Scientist: The target is a bacterial BolA family transcriptional regulator: MLNHEVKQRIESGIQGAECLVSEFSGGNDHYSVVVIADAFDGQAALKRHRMIMELFQNEMNTGEVHALTIKTFTRQQWENEKQKMAAKPF

The starting binder is a nanobody, numbered sequentially along its chain: QLQLVESGGGLVQPGGSLRLSCEASGFTSLIILTGWYRQAPGKQRELVAFIDDDGGTNYADSVKGRFTISRDNAKNTVYLQMNSLRPEDTAIYYCAANGLGPEEVEKYWGKGTPVTVSS

A model of the two together, with the target as the first chain:
């Protein structure tokens, strides 16, 4: 898949989501994603992970998506994470 | 692996301007913060400015109102516009970035570009 296709799948599949995507293999089959959505509020990390993995079941079965590394945040969690970086950047 | 390459440093008179560029190249990481440190001879590194993935900016008090950080995502480049330069701005300016890696925040630094403000 292309990075914009991964992004669009996630942002369409999870209400209000913003997705940041990076591809690491150069073969369009290894992705790292950061998914930011208030739909994750009250959800355990494992369930959040499953919500995203389910969007790619077919592509993982065919091998079109070979690896998917997932980080999830509510919008407040994402702001908190960025503030931690900004307190001691670099 | 991500590499940061600075350019735009040089010699300038007090009151002058320079624009520094930091171009990211290599494999793309999820870059969250990009910014600038500077280090004068015999001194510790000083954070100058940084910009986040949403365009939020932060400046050291010593440069507020004189320096502006900006980003061109199409060119993978962050700029530092330095106006009203003073002799105390003389330093080597380093581009730096924080990327979000699989398990931890990753930190990257460029080799630096020298800036001299002198008559």
């Amino acid at each position: 898949m292309l990075n914009h296709e991964v992004k669009q799948r996630i942002e369409s599949g999870i209400q209000g989501a913003e997705c940041l995507v990076s591809e690491f293999s150069g073969g369009n089959d290894h992705y790292s994603v950061v998914v930011i959505a208030d739909a994750f509020d009250g959800q355990a990390a494992l369930k959040r992970h499953r919500m995203i993995m389910e969007l790619f079941q077919n592509e993982m079965n065919t091998g079109e998506v070979h690896a998917l590394t997932i980080k999830t945040f509510t919008r407040q969690q994402w702001e908190n994470e960025k503030q931690k970086m900004a307190a001691k950047p670099f | 692996q991500l590499q940061l390459v600075e350019s735009g440093g040089g010699l300038v008179q007090p009151g002058g301007s320079l624009r520094l560029s930091c171009e990211a190249s290599g494999f793309t990481s999820l870059i969250i913060l990009t910014g600038w440190y500077r280090q004068a001879p015999g001194k510790q590194r000083e954070l100058v400015a940084f910009i986040d993935d949403d365009g939020g900016t932060n400046y050291a008090d010593s440069v507020k109102g004189r320096f502006t950080i900006s980003r061109d995502n199409a060119k993978n480049t962050v700029y530092l516009q330095m106006n009203s330069l003073r002799p105390e701005d003389t330093a080597i300016y380093y581009c730096a970035a924080n990327g979000l890696g699989p398990e931890e925040v990753e930190k990257y630094w460029g080799k630096g570009t020298p800036v001299t403000v002198s008559s």

Where do they meet?

Colleague: Across the target's strands, a helix and its C-terminal tail. Binder L30 lies on the strands, I32 and L100 meet the target helix at W78 and M85, and D53 and D54 pair with target K82. Several framework and CDR residues surround target P89 and F90. All structures and outcomes here are computed, not measured, with each effect judged by comparing predicted interfaces.

Scientist: Call the best design so far the template. What does I32->F + T34->P + A97->Y + E103->P do to it?

Colleague: This candidate ranks lower. In CDR1, I32 rested against target W78 and M85, while T34 and the two CDR3 residues only grazed the target. No reliable pose emerges, so no single mutation can be blamed.

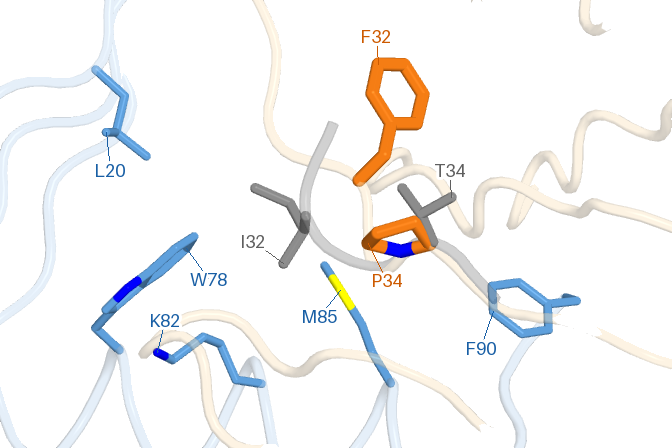
I32->F + T34->P overlaid on the earlier pose, with old side chains gray, new ones orange and target residues, including W78, M85 and F90, blue. Only one of the repeated predictions is pictured each time, with dashes for its possible hydrogen bonds; the discussion ignores those that don't recur across predictions.

Scientist: And E103->D alone, in CDR3?

Colleague: The ranking is essentially unchanged, and the template stays. Glutamate only brushed target K71, and the shorter aspartate has no lasting contact, so there was probably little to lose.

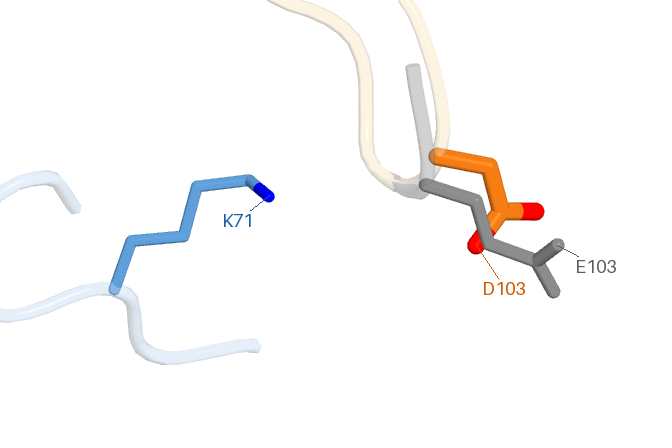
E103->D beside target K71.

Scientist: What about S29->A + L30->N + I32->E in CDR1, with N98->Y in CDR3?

Colleague: The modelled interface deteriorates sharply. Binder S29 was peripheral, but L30 covered target L20, V21, S22 and V34, and N98 hydrogen-bonded to the backbone of target F90. The candidate cannot be placed with confidence. Putting polar groups at 30 and 32 against hydrophobic surface may contribute.

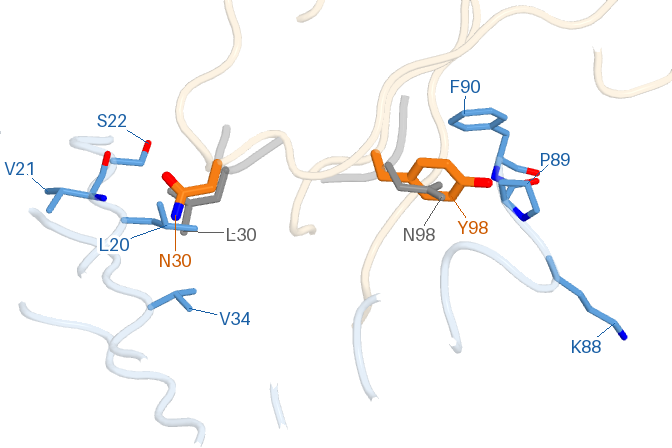
L30->N + N98->Y overlaid on the earlier pose, near target L20, V34 and F90.

Scientist: How does L33->I fare, in CDR1?

Colleague: It ranks higher and becomes the template. Leucine touched target M85, P89 and F90; isoleucine, which branches nearer the backbone, sits against K82 and M85. The pose shifts: binder Y37 hydrogen-bonds to the backbone of target A86, and binder L47 and F50 reach A86 and Q83 respectively. Binder T28 and L30 lose strand contacts, so the closer fit to the helix seems to outweigh that loss.

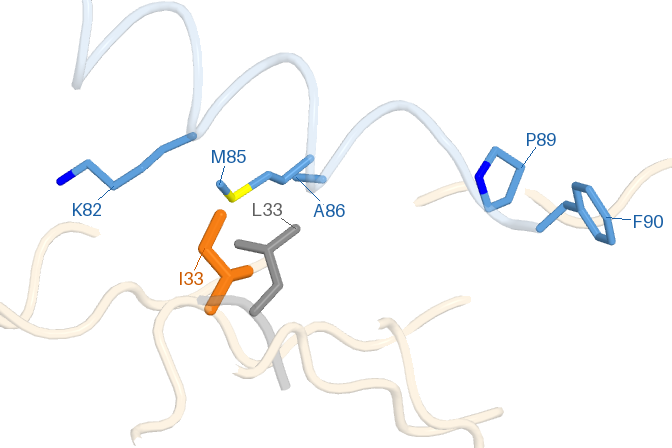
L33->I with target K82, M85, A86, P89 and F90.

Scientist: And I33->P at the same position?

Colleague: That is expected to reduce affinity. Proline keeps target M85 but trades K82 for A86, and the nanobody adopts a different pose. Its ring restricts the backbone, which may reshape CDR1.

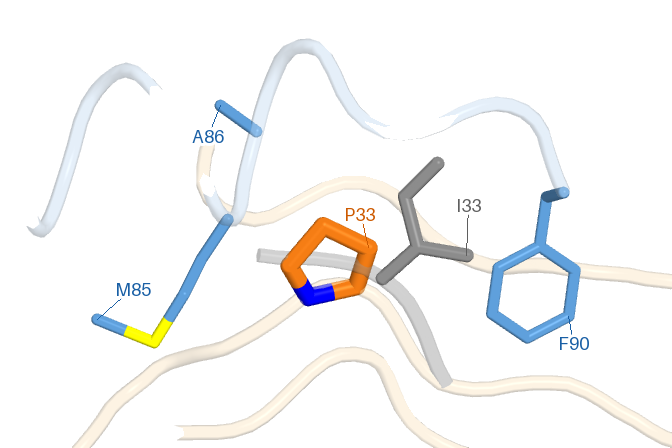
I33->P near target M85, A86 and F90, with the old binder overlaid on the new pose.

Scientist: What about I32->W next door?

Colleague: It ranks far lower. Isoleucine nestled among target W78, K82 and M85, whereas tryptophan yields no dependable pose. The large indole probably does not fit there.

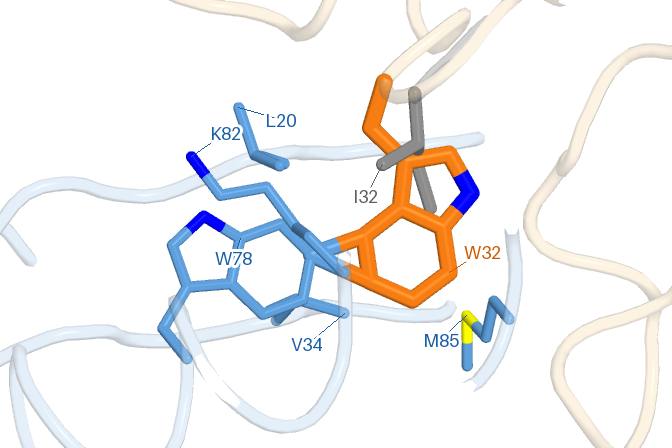
I32->W with target W78, K82 and M85.

Scientist: In CDR3, what does P102->G do?

Colleague: The modelled interface improves, and the mutation is carried forward. Proline lay against target F24 and made a backbone hydrogen bond to T69; glycine only skims S22, F24 and S32. However, binder E103 now contacts target F24 and forms a backbone hydrogen bond with S32, while binder D53 regains its salt bridge to target K82. A few contacts go, including binder L100 with target V34. A more flexible loop may let the neighbouring residue settle better.

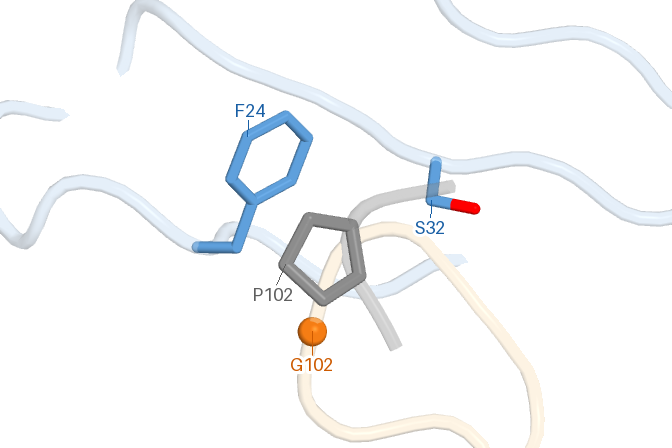
P102->G beside target F24 and S32.

Scientist: And G56->R, in CDR2?

Colleague: Predicted affinity falls steeply. Glycine had no persistent contact. Arginine forms a salt bridge with target E79 but also approaches the positive K82. The pose shifts, restoring some strand contacts while binder I33 loses target K82, and binder Y37 and L47 lose A86. Repulsion and disturbed helix contacts plausibly cost more than the salt bridge provides.

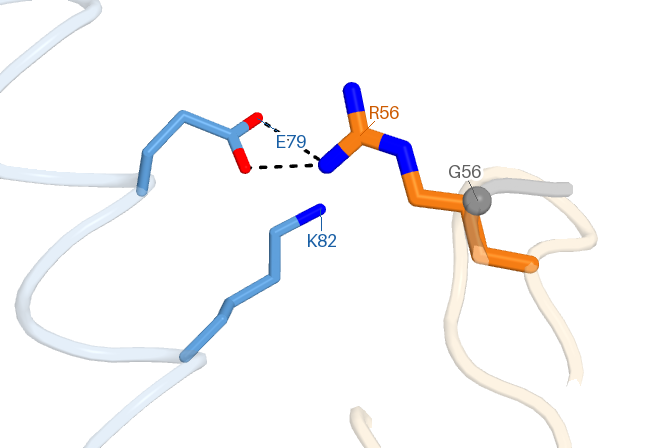
G56->R with target E79 and K82.

Scientist: What happens with I33->W + N98->W + E104->Q + V105->Y, spanning CDR1 and CDR3?

Colleague: This candidate ranks much lower. Binder I33, N98 and V105 all leaned on target M85, and binder E104 paired with target K71. Three bulky rings around one methionine, plus a lost charge, could explain it, but there is no trustworthy pose to confirm that.

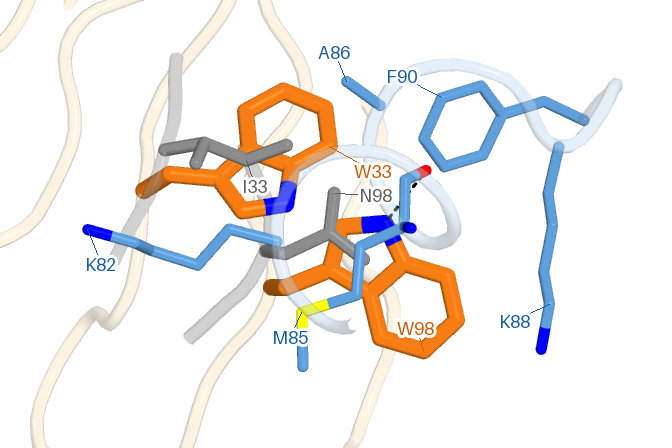
I33->W + N98->W near target K82, M85, A86 and F90.

Scientist: How about G101->H, in CDR3?

Colleague: The modelled interface deteriorates. Glycine made a backbone hydrogen bond to target S22, which histidine hardly reaches. Binder E103 gains a backbone bond to target K71 but stops packing against T69, and binder K107 loses target P89. The added bulk may displace the loop.

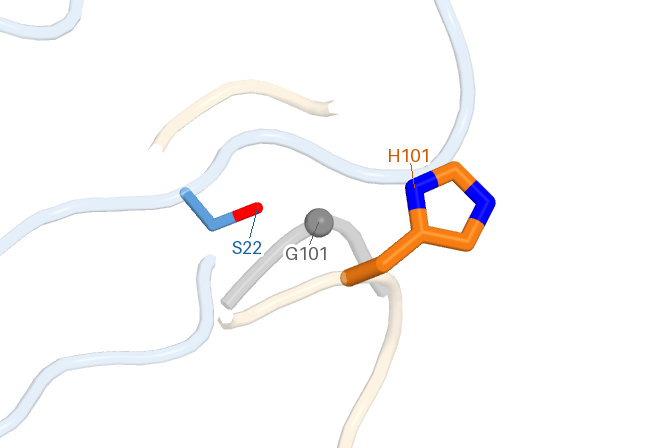
G101->H beside target S22.

Scientist: And D53->Y in CDR2, with G99->R + G101->Q + E103->D in CDR3?

Colleague: Together they are expected to enhance affinity, and all four enter the template. Aspartate 53 paired with target K82 but sat near the like-charged E18. Tyrosine hydrogen-bonds to target E18 and W78 and packs against both, as well as L20. Position 99 still has no stable contact, and Q101 loses glycine's bond to target S22. D103 keeps target F24, exchanging bonds to S32 and T69 for a backbone bond to K71. Elsewhere, binder L30 moves from target L20 to S22, L100 regains target V34, and G102 bonds to target S22. Tyrosine's chemistry suits its site, but no candidate isolates its contribution.

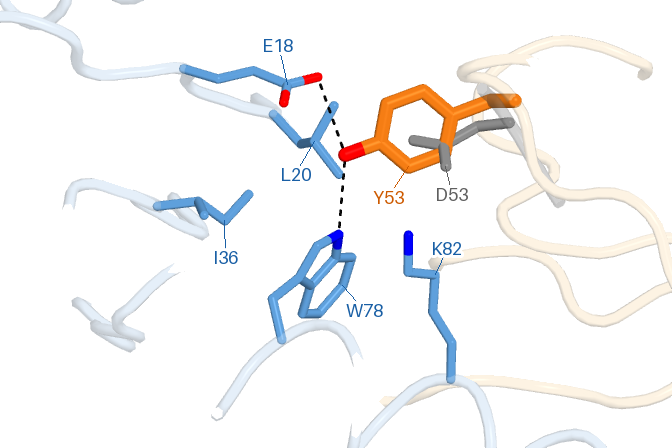
D53->Y with target E18, L20, W78 and K82.

Scientist: What of Y53->F + N58->P + N98->V + D103->E, in the same two loops?

Colleague: It ranks far below the template. Phenylalanine lacks the hydroxyl suited to bonding with target E18 and W78. However, binder N98 also touched target M85, D103 engaged target F24 and K71, and proline could distort CDR2 even though N58 scarcely met target Q83. With the pose uncertain, the causes remain unresolved.

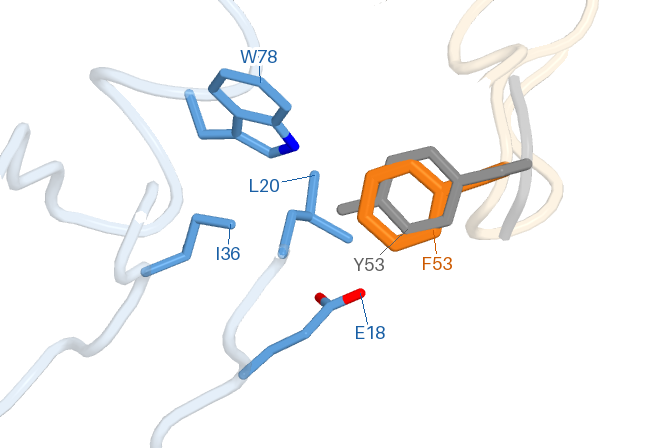
Y53->F overlaid on the earlier pose, near target E18, L20 and W78.

Scientist: Back in CDR1, what does L30->T do?

Colleague: It is predicted to reduce affinity. Leucine rested on target S22, while threonine only grazes V21, probably being too short to fill the space.

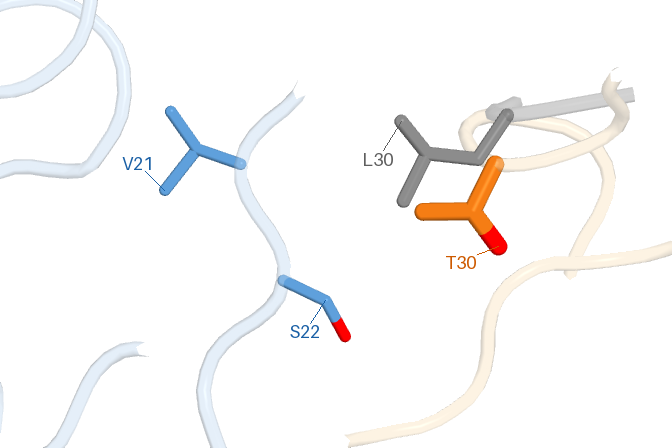
L30->T beside target V21 and S22.

Scientist: And L30->I?

Colleague: That ranks lower too. Isoleucine contacts target L20 instead of S22. Both replacements branch close to the backbone, which suggests that leucine's shape matters beyond its hydrophobicity.

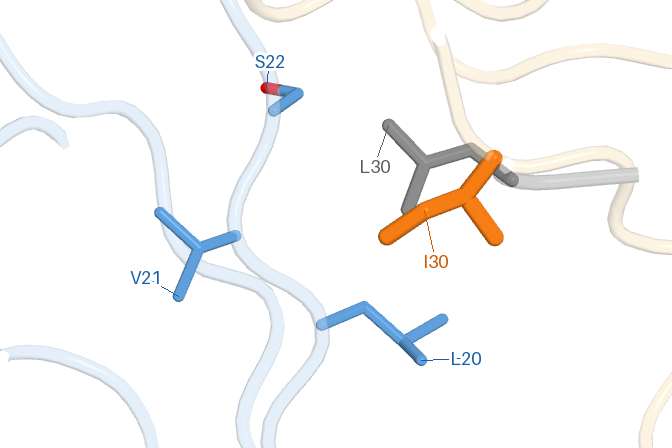
L30->I with target L20, V21 and S22.

Scientist: What about G102->L, in CDR3?

Colleague: The modelled interface deteriorates. Leucine retains glycine's backbone hydrogen bonds to target S22 and S32 and adds packing against F24, so the contacts do not explain it. The loop may prefer a conformation that glycine adopts more easily.

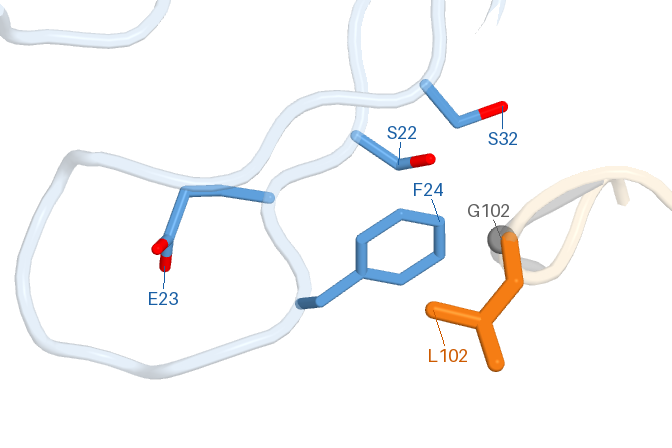
G102->L with target S22, F24 and S32.

Scientist: And F50->L in CDR2, with N98->F + G102->Y + K107->L in CDR3?

Colleague: Affinity is expected to drop greatly. Binder F50 covered target Q83 and A86, N98 met target M85, and G102 bonded to the strands. Binder K107 hydrogen-bonded to the target backbone at M85, A86 and K88, which leucine's side chain cannot do. No convincing pose results, so the loss belongs to the whole set.

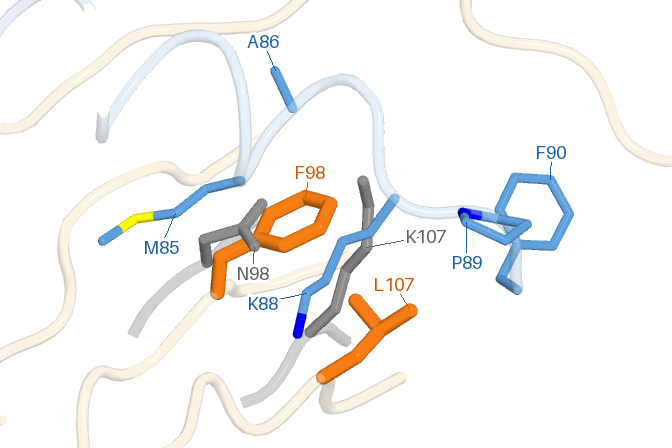
K107->L + N98->F near target M85, A86, K88, P89 and F90.

Scientist: Which design comes out best overall?

Colleague: The one carrying L33->I + D53->Y + G99->R + G101->Q + P102->G + E103->D, which ranks far higher than the start and has a confidently predicted interface: QLQLVESGGGLVQPGGSLRLSCEASGFTSLIIITGWYRQAPGKQRELVAFIDYDGGTNYADSVKGRFTISRDNAKNTVYLQMNSLRPEDTAIYYCAANRLQGDEVEKYWGKGTPVTVSS

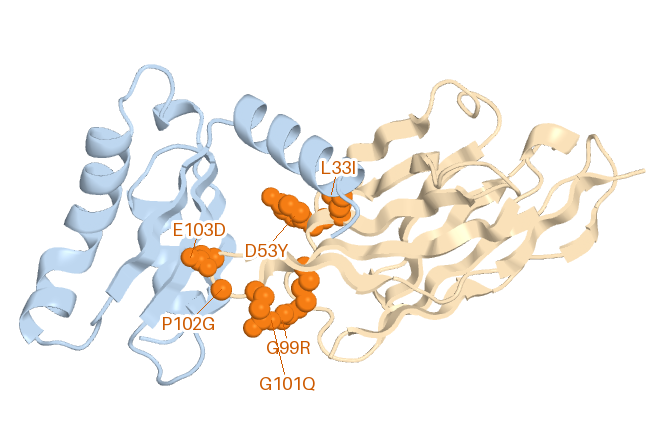
The final complex, with the target pale blue, the binder pale orange and side chains that differ from the start as orange spheres.

Scientist: So what does this target want from a binder?

Colleague: The predictions favor medium-sized hydrophobic side chains against the target helix from W78 to A86, especially isoleucines at binder 32 and 33, supported by Y37, L47, F50, N98 and V105. Along the target strands, they favor leucine at binder 30 and glycine at 102, with CDR3 forming backbone hydrogen bonds.

The best model also places binder Y53 against target E18, L20 and W78, pairs binder D52 and D54 with target K82 and R75, and uses binder K107 to hold the backbone where the helix meets the tail, although none of these is tested alone.

The predictions disfavor tryptophan at binder 32, proline at 33, arginine at 56, histidine at 101, leucine at 102, and threonine or isoleucine at 30. Combinations that crowd aromatic rings around target M85 also rank poorly.